Reading the interface of a minibinder against a general stress protein

The binder covered a largely nonpolar surface on the target, a general stress protein with an FMN-binding split barrel domain. The site combined exposed strands with neighbouring loops and a helix. Interface estimates from predicted structures underlie every outcome here, and neither structures nor outcomes were measured.

Target sequence: MSQLTLKDIADHVKHIDICMMTSKTPGGGLEARPMSNNKDVEYDGDSYFFANDTASAVREIENDPEVNLAYSRLPGLLSKPFFLSVSGRAQWIRDRAVMEQHWVPDLEAWFKDGLDTPGIVLIAVKAYALKYWDGNNEGELSV

Starting binder, 69 residues in three helices: SAHRRVLEGFLRQFEALAERHPDDMPLAAFIRQERRYIEETGDGISDGSFRITVAYYRQMLAAFRRANQ

In silico complex, binder last:
């Protein structure tokens, strides 16, 4: 069994449409919610999610940027399961130029006024550690 | 198959939730992903993979319900 590269992990992630993002609550606990993977670029350790600034995740990452992203790919008929745990730091971004960089037209189904949608922000998560389970082949990668 | 019908039952629950929350983008993406999975895998799914998938769907249904409270 060989160590996966970041490219190998990216190849898995492109087939995964949602992840669970865990963030710290104001009360000192943890909570998680599903996030839609913004498949605008090949995964390189950075993750991007458009959201509304009323979402609890936006308030929570502003208070403490430490987050986890959990990706799961269920086993197929001839394929093994894949799991990824991403340790990272999150921020929200309202800079128009940066948001334009990550916008894809399919998002108009959810944000009808596009980047003019009131309260729209971009959540960016910069990974610093990846842990994976590729069937029975597990490992870690620093980013 | 009996396994596929159980998984489709979960899919209908996700779809019903999405009808009540049509602006939930992650839920819509999840439904599309899992419909494809069930179509590709559901008729041939092993007992072990079925149990994993059911457990996963229960957790995700709870997560989406909490997210839409």

The binder's second helix ran from target Trp110, past Pro34 and Asp17, to the loop spanning Leu74 to Leu77. Its third helix lay against that same loop and against target Met20 and Pro34. Each round mutated the parent, meaning the best design so far, and was compared with it. Mutated residues always belong to the binder, and the partners they touched belong to the target.

Round 1. Ala18, a first-helix residue with no steady target contact, was changed to Phe. The variant was expected to be a much stronger binder and became the parent. The new ring packed on target Trp110, probably supplying an aromatic surface that alanine was too short to offer.

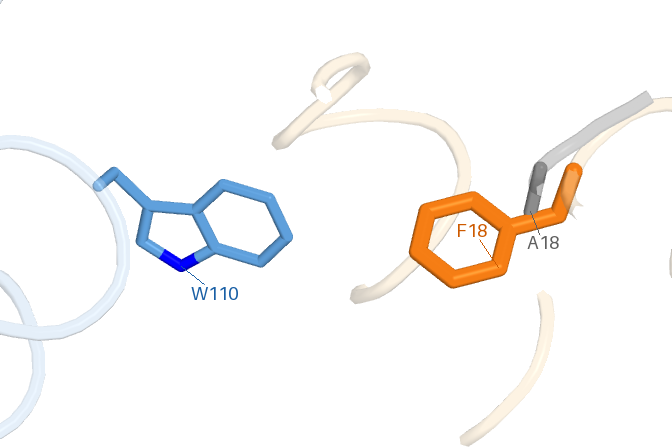
Ala18 to Phe beside target Trp110, with the old side chain gray, the new one orange and target residues blue. Dashes in these pictures mark polar contacts in a single prediction; the discussion ignores those that don't recur across predictions.

Round 2. Two second-helix mutations came together, Met25 to Ile and Thr41 to Tyr. Met25 had rested on target Ser36, Trp110 and Phe111, and Thr41 on Gly76 and Leu77. By the model, binding became far less likely. No reliable pose emerged. Branched isoleucine may have fitted poorly where flexible methionine had lain, though the bulky tyrosine could also have interfered.

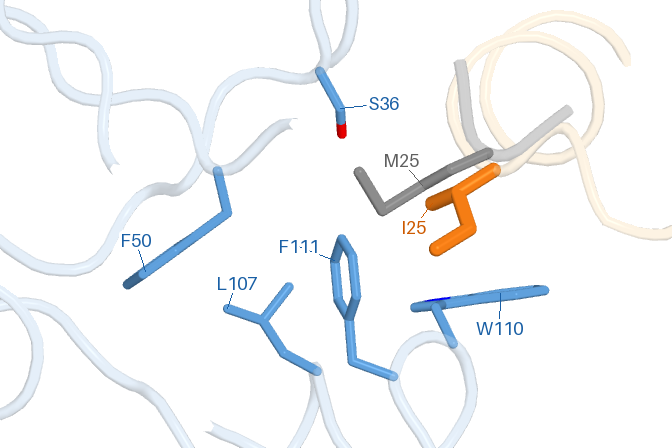
Met25 to Ile, with target Ser36, Phe50, Leu107, Trp110 and Phe111.

Round 3. Met25 to Ile was now paired with Ile45 to Glu, at a loop position that had grazed target Leu77. A much weaker binder was expected, and the model could not place it with confidence. The shared mutation cast suspicion on Ile25, although putting a charge near leucine offered another explanation.

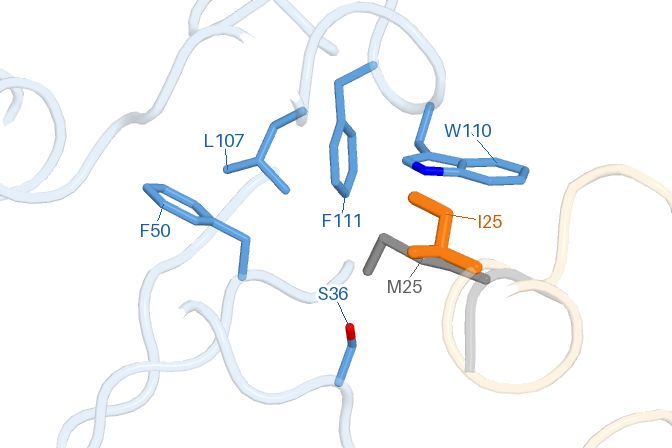
Met25 to Ile among target Ser36, Leu107, Trp110 and Phe111.

Round 4. The mutations were Met25 to Phe, Tyr37 to Leu and Tyr56 to Ile. Met25 had its three partners as before, while second-helix Tyr37 had packed on target Leu74 and Pro75 and hydrogen-bonded to the Pro75 backbone. Third-helix Tyr56 had lain against Ser72 and Leu74. The model judged this variant far less likely to bind and gave no dependable pose. Leucine cannot supply that side-chain hydrogen bond, but three anchors had changed at once.

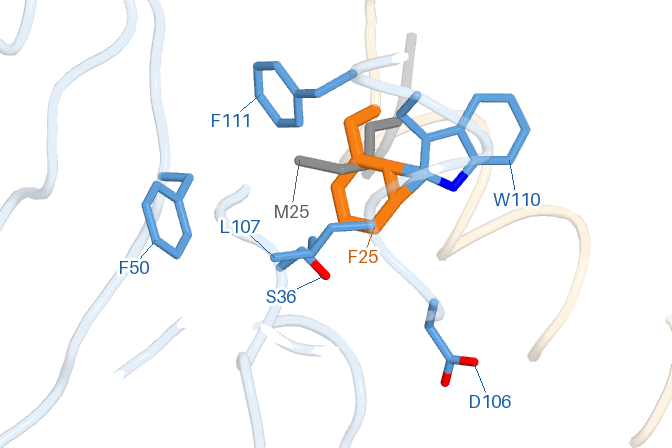
Met25 to Phe, with target Ser36, Asp106, Leu107, Trp110 and Phe111.

Round 5. This round combined Phe18 to Leu, Asp23 to Leu and Tyr56 to Phe. Phe18 had packed on target Trp110, loop residue Asp23 had brushed it, and Tyr56 had met Ser72 and Leu74. The result was expected to bind much more weakly. Its placement was uncertain, and losing the ring at position 18 was one plausible cause among three.

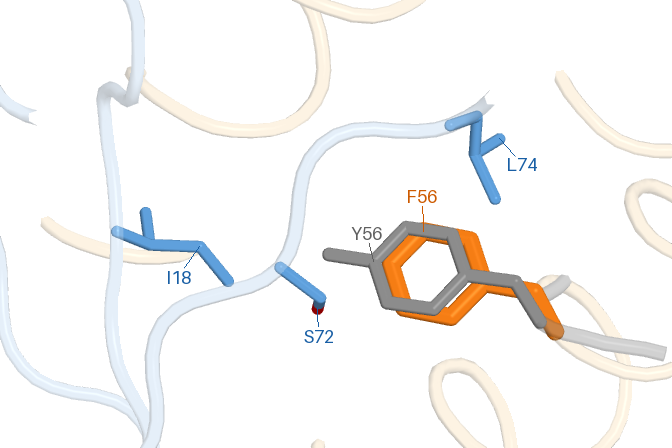
Tyr56 to Phe near target Ile18, Ser72 and Leu74.

Round 6. Ala63, which sat against target Met20 from the third helix, became Phe. This single mutation made binding far less likely, by the model. No convincing complex formed, suggesting that the helix lay too close to the target's strands to admit a ring.

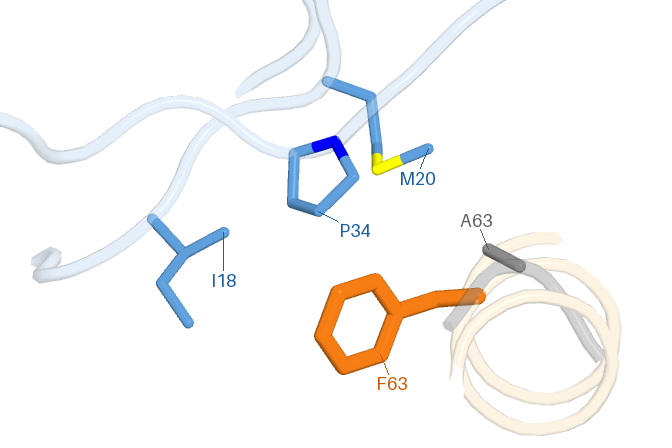
Ala63 to Phe, with target Ile18, Met20 and Pro34.

Round 7. In the third helix, Tyr57 went to His and Phe64 to Val. The former had skimmed target Leu74, and the latter had packed on Pro34. The pair was expected to give a weaker binder. His57 still skimmed Leu74, but Val64 hardly reached Pro34, and binder contacts along the Pro75 loop shifted. Reduced cover over Pro34 may have contributed.

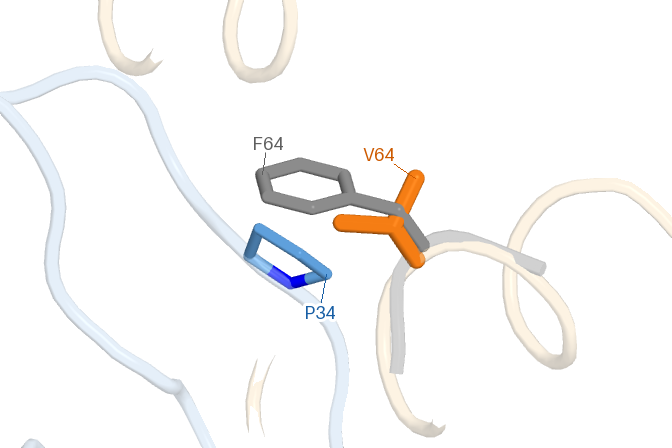
Phe64 to Val beside target Pro34.

Round 8. Ala28 to Val came with Gly44 to Ala. Second-helix Ala28 had touched target Trp110, and loop residue Gly44 had only grazed Leu77. Binding was far less likely, by the model, which settled on no clear pose. Valine is a poor helix former, and the loop may have needed glycine's backbone freedom, so either could have been responsible.

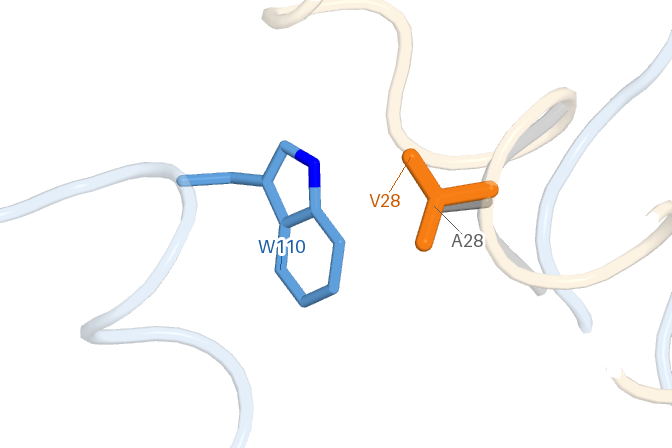
Ala28 to Val beside target Trp110.

Round 9. The mutations were Glu8 to Arg, Tyr37 to Lys and Ile52 to Met. First-helix Glu8 had no steady partner, Tyr37 had held target Leu74 and Pro75, and third-helix Ile52 had lightly met Leu74, Pro75 and Pro81. This was expected to be a much weaker binder. Without a trustworthy pose, the loss of Tyr37's ring from a nonpolar loop remained only a candidate explanation.

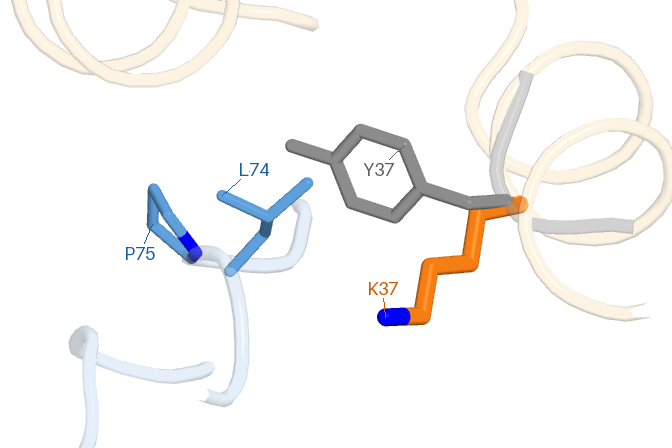
Tyr37 to Lys near target Leu74 and Pro75, with the variant laid onto the earlier design's pose.

Round 10. Glu34 to Leu replaced a second-helix residue that had brushed target Leu74, and Ser49 to Leu replaced a third-helix residue on Pro75. The variant was more likely to bind, by the model, and became the parent. Leu34 found no steady partner, while Leu49 packed on Pro75. Binder Ile45 gained Gly76, though Tyr37 and Thr41 lost some loop packing. Leucine plausibly suited the proline ring better than serine, but neither mutation was tested alone.

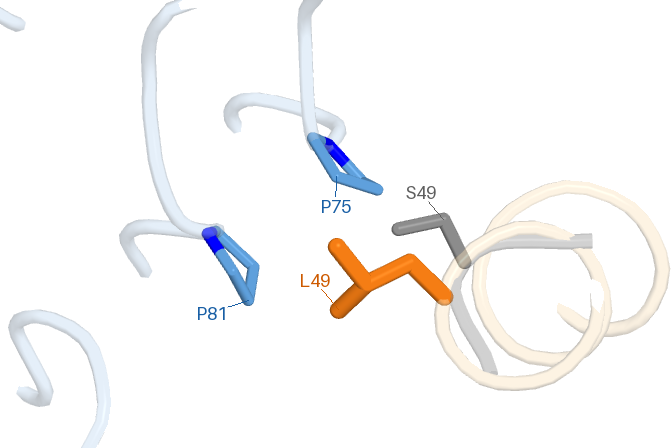
Ser49 to Leu, with target Pro75 and Pro81.

Round 11. Ala28, against target Trp110, became His, and Leu34, lacking a steady partner, became Gln. The expectation was a weaker binder. His28 packed on Trp110 and Gln34 stayed clear of the target. Elsewhere, binder Thr41 gained Leu77, but Met25 lost Phe111, Ile45 lost Gly76 and Tyr56 lost Ser72, suggesting a less snug seating on this parent.

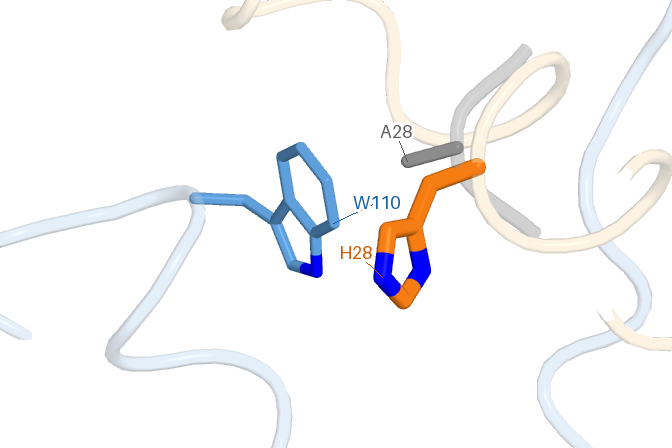
Ala28 to His beside target Trp110.

Round 12. Tyr37 to Arg was joined by Gly44 to Phe. Tyr37 had packed on target Leu74 and hydrogen-bonded to the Pro75 backbone, while Gly44 had barely reached Leu77. By the model, the variant was far less likely to bind. Yet Arg37 kept both interactions and Phe44 packed on Leu77, so the contacts did not explain the drop.

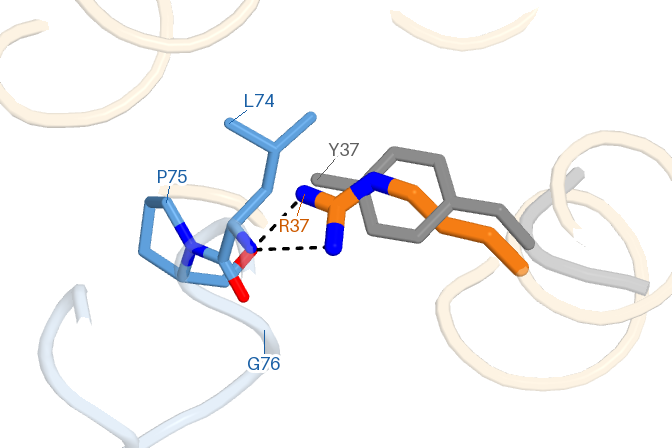
Tyr37 to Arg, with target Leu74, Pro75 and Gly76.

Round 13. This round brought Pro22 to Val, Leu49 to Tyr and Ile52 to Leu. Loop residue Pro22 had grazed target Trp110, Leu49 had rested on Pro75, and Ile52 had skimmed Pro75, Pro81 and Phe83. The combination was expected to be a stronger binder and was carried forward. Val22 remained peripheral, but Tyr49 spread over Pro75, Lys80 and Pro81, and Leu52 packed on Pro81 and Phe83. Fuller coverage of this proline-rich patch probably helped.

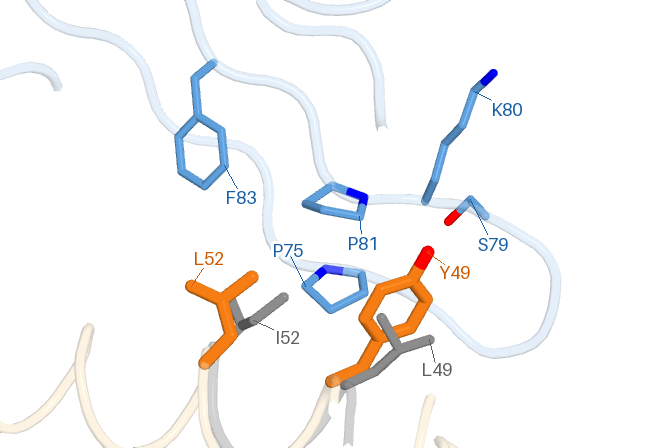
Leu49 to Tyr and Ile52 to Leu, with target Pro75, Ser79, Lys80, Pro81 and Phe83.

Round 14. The mutations were Ala28 to Tyr, Thr41 to Val and Leu52 to Phe. Ala28 had met target Trp110, Thr41 had brushed Pro75 through Leu77, and Leu52 had packed on Pro81 and Phe83. Together they made binding less likely, by the model. Tyr28 met Trp110, Val41 met Gly76, and Phe52 lay on Leu74, Pro75 and Phe83 without packing on Pro81. That shift may have mattered, but it was not isolated.

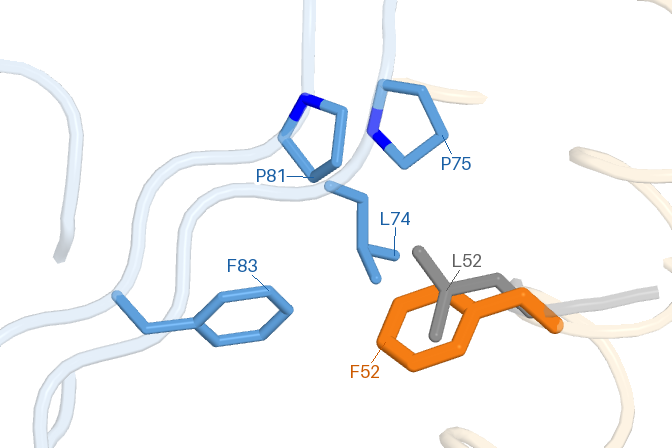
Leu52 to Phe, with target Leu74, Pro75, Pro81 and Phe83.

Round 15. Tyr49, spanning target Pro75, Lys80 and Pro81, was returned to Ser. A much weaker binder was expected. Serine reached only Pro75, and a new contact from binder Leu52 to that proline did not compensate. This single change isolated the tyrosine's value, which likely came from its broad ring bridging the loop.

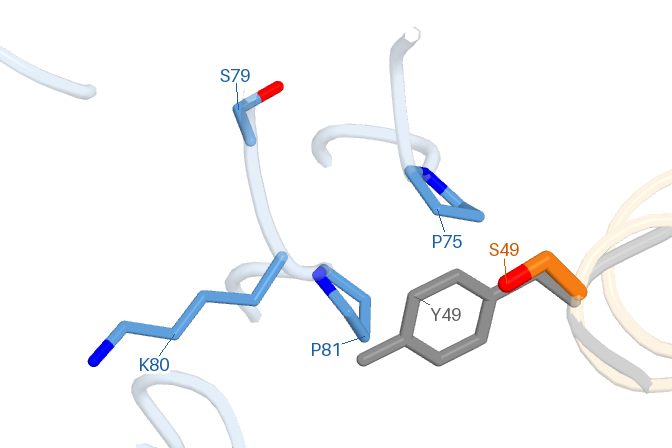
Tyr49 to Ser, with target Pro75, Ser79, Lys80 and Pro81.

Round 16. Asp24 to Glu altered a loop residue at the edge of target Trp110, and Leu52 to Ile altered the side chain on Pro81 and Phe83. The model rated binding far less likely. Glu24 stayed marginal, Ile52 only grazed its two partners, and binder Met25 lost Phe111. Isoleucine branches closer to the backbone and may have lacked the right reach, though Glu24 could share the blame.

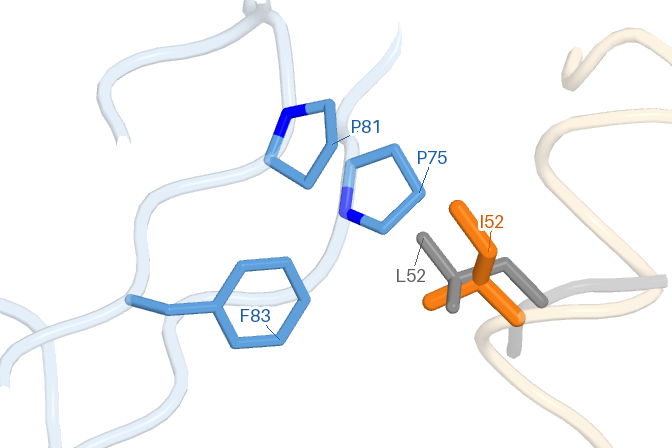
Leu52 to Ile, with target Pro75, Pro81 and Phe83.

Round 17. Ala28 to His and Leu34 to Gln were tried again, now alongside Val22, Tyr49 and Leu52. Ala28 had still touched target Trp110, and Leu34 had no steady partner. This time the variant was expected to be a stronger binder, and it became the parent. His28 packed on Trp110 and Gln34 brushed Leu74. Binder Gln33 gained a hydrogen bond to Asp17 as Arg36 lost its salt bridge there, and Thr41 replaced Ile45 on Gly76 and Leu77. The contrast with round 11 suggested that the pair's effect depended on how the rest of the binder sat.

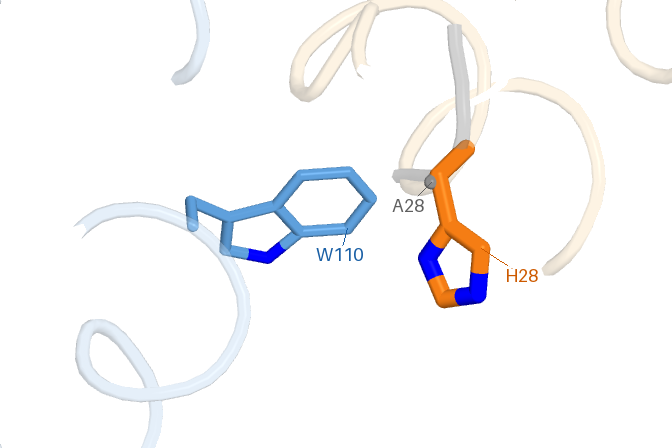
Ala28 to His next to target Trp110.

Round 18. Gln33 went to Met and Thr53 to Val. Second-helix Gln33 had hydrogen-bonded to the backbones of target His15 and Asp17 and to the Asp17 side chain, while third-helix Thr53 had packed on Leu74. The variant was far less likely to bind, by the model. Met33 merely packed on Asp17, and Val53 met Leu74 and Pro75. Binder Arg36 regained its salt bridge, but Thr41 and Leu52 lost loop contacts. Removing the amide's hydrogen bonds was a likely, though unisolated, cause.

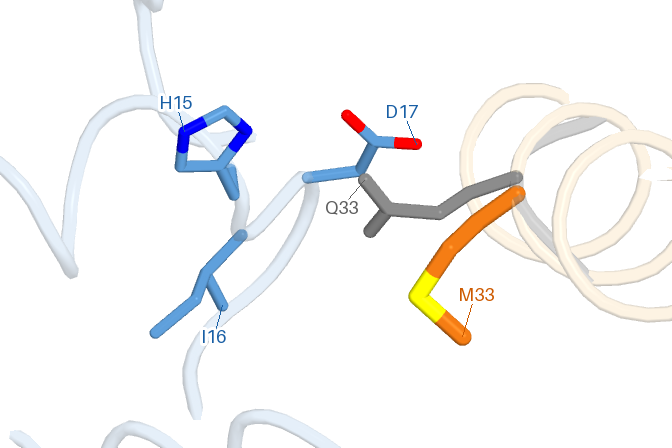
Gln33 to Met, with target His15, Ile16 and Asp17.

The best design came from round 17 and carried Phe18, Val22, His28, Gln34, Tyr49 and Leu52. It had a confidently modelled interface and was expected to be a much stronger binder than the starting design.

Final sequence: SAHRRVLEGFLRQFEALFERHVDDMPLHAFIRQQRRYIEETGDGISDGYFRLTVAYYRQMLAAFRRANQ

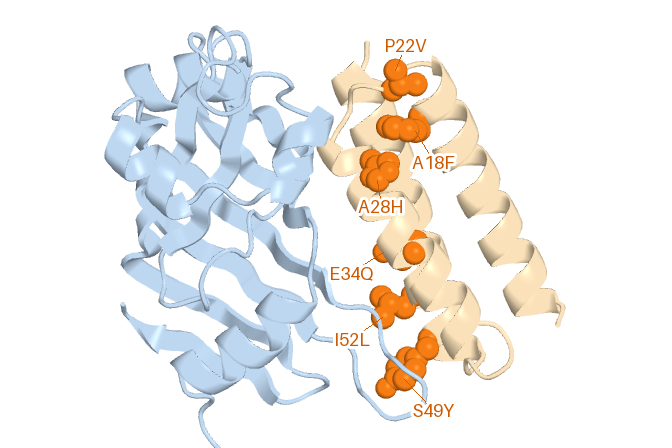
The final complex, with the target pale blue, the binder pale orange and side chains that differ from the start as orange spheres.

The predictions favored nonpolar cover at both ends of the site. Target Trp110 was best served by an aromatic ring at binder position 18, with flexible Met25 nearby and, in the final setting, His28. Target Pro75, Pro81 and Phe83 suited a broad Tyr49 and Leu52. Between these patches, the favored design kept Gln33 bonding to target His15 and Asp17, Tyr37 bonding to the Pro75 backbone, Tyr56 on Leu74, Phe64 on Pro34 and a small Ala63 against Met20. Binder Pro26, Phe30 and Met60 also packed on the target's strands but were never varied.

The clearest things to avoid, by the model, were a bulky ring at binder position 63 and serine in place of Tyr49. Replacing Met25, Gln33, Tyr37, Gly44 or Tyr56 also fared poorly, though always in company with other mutations.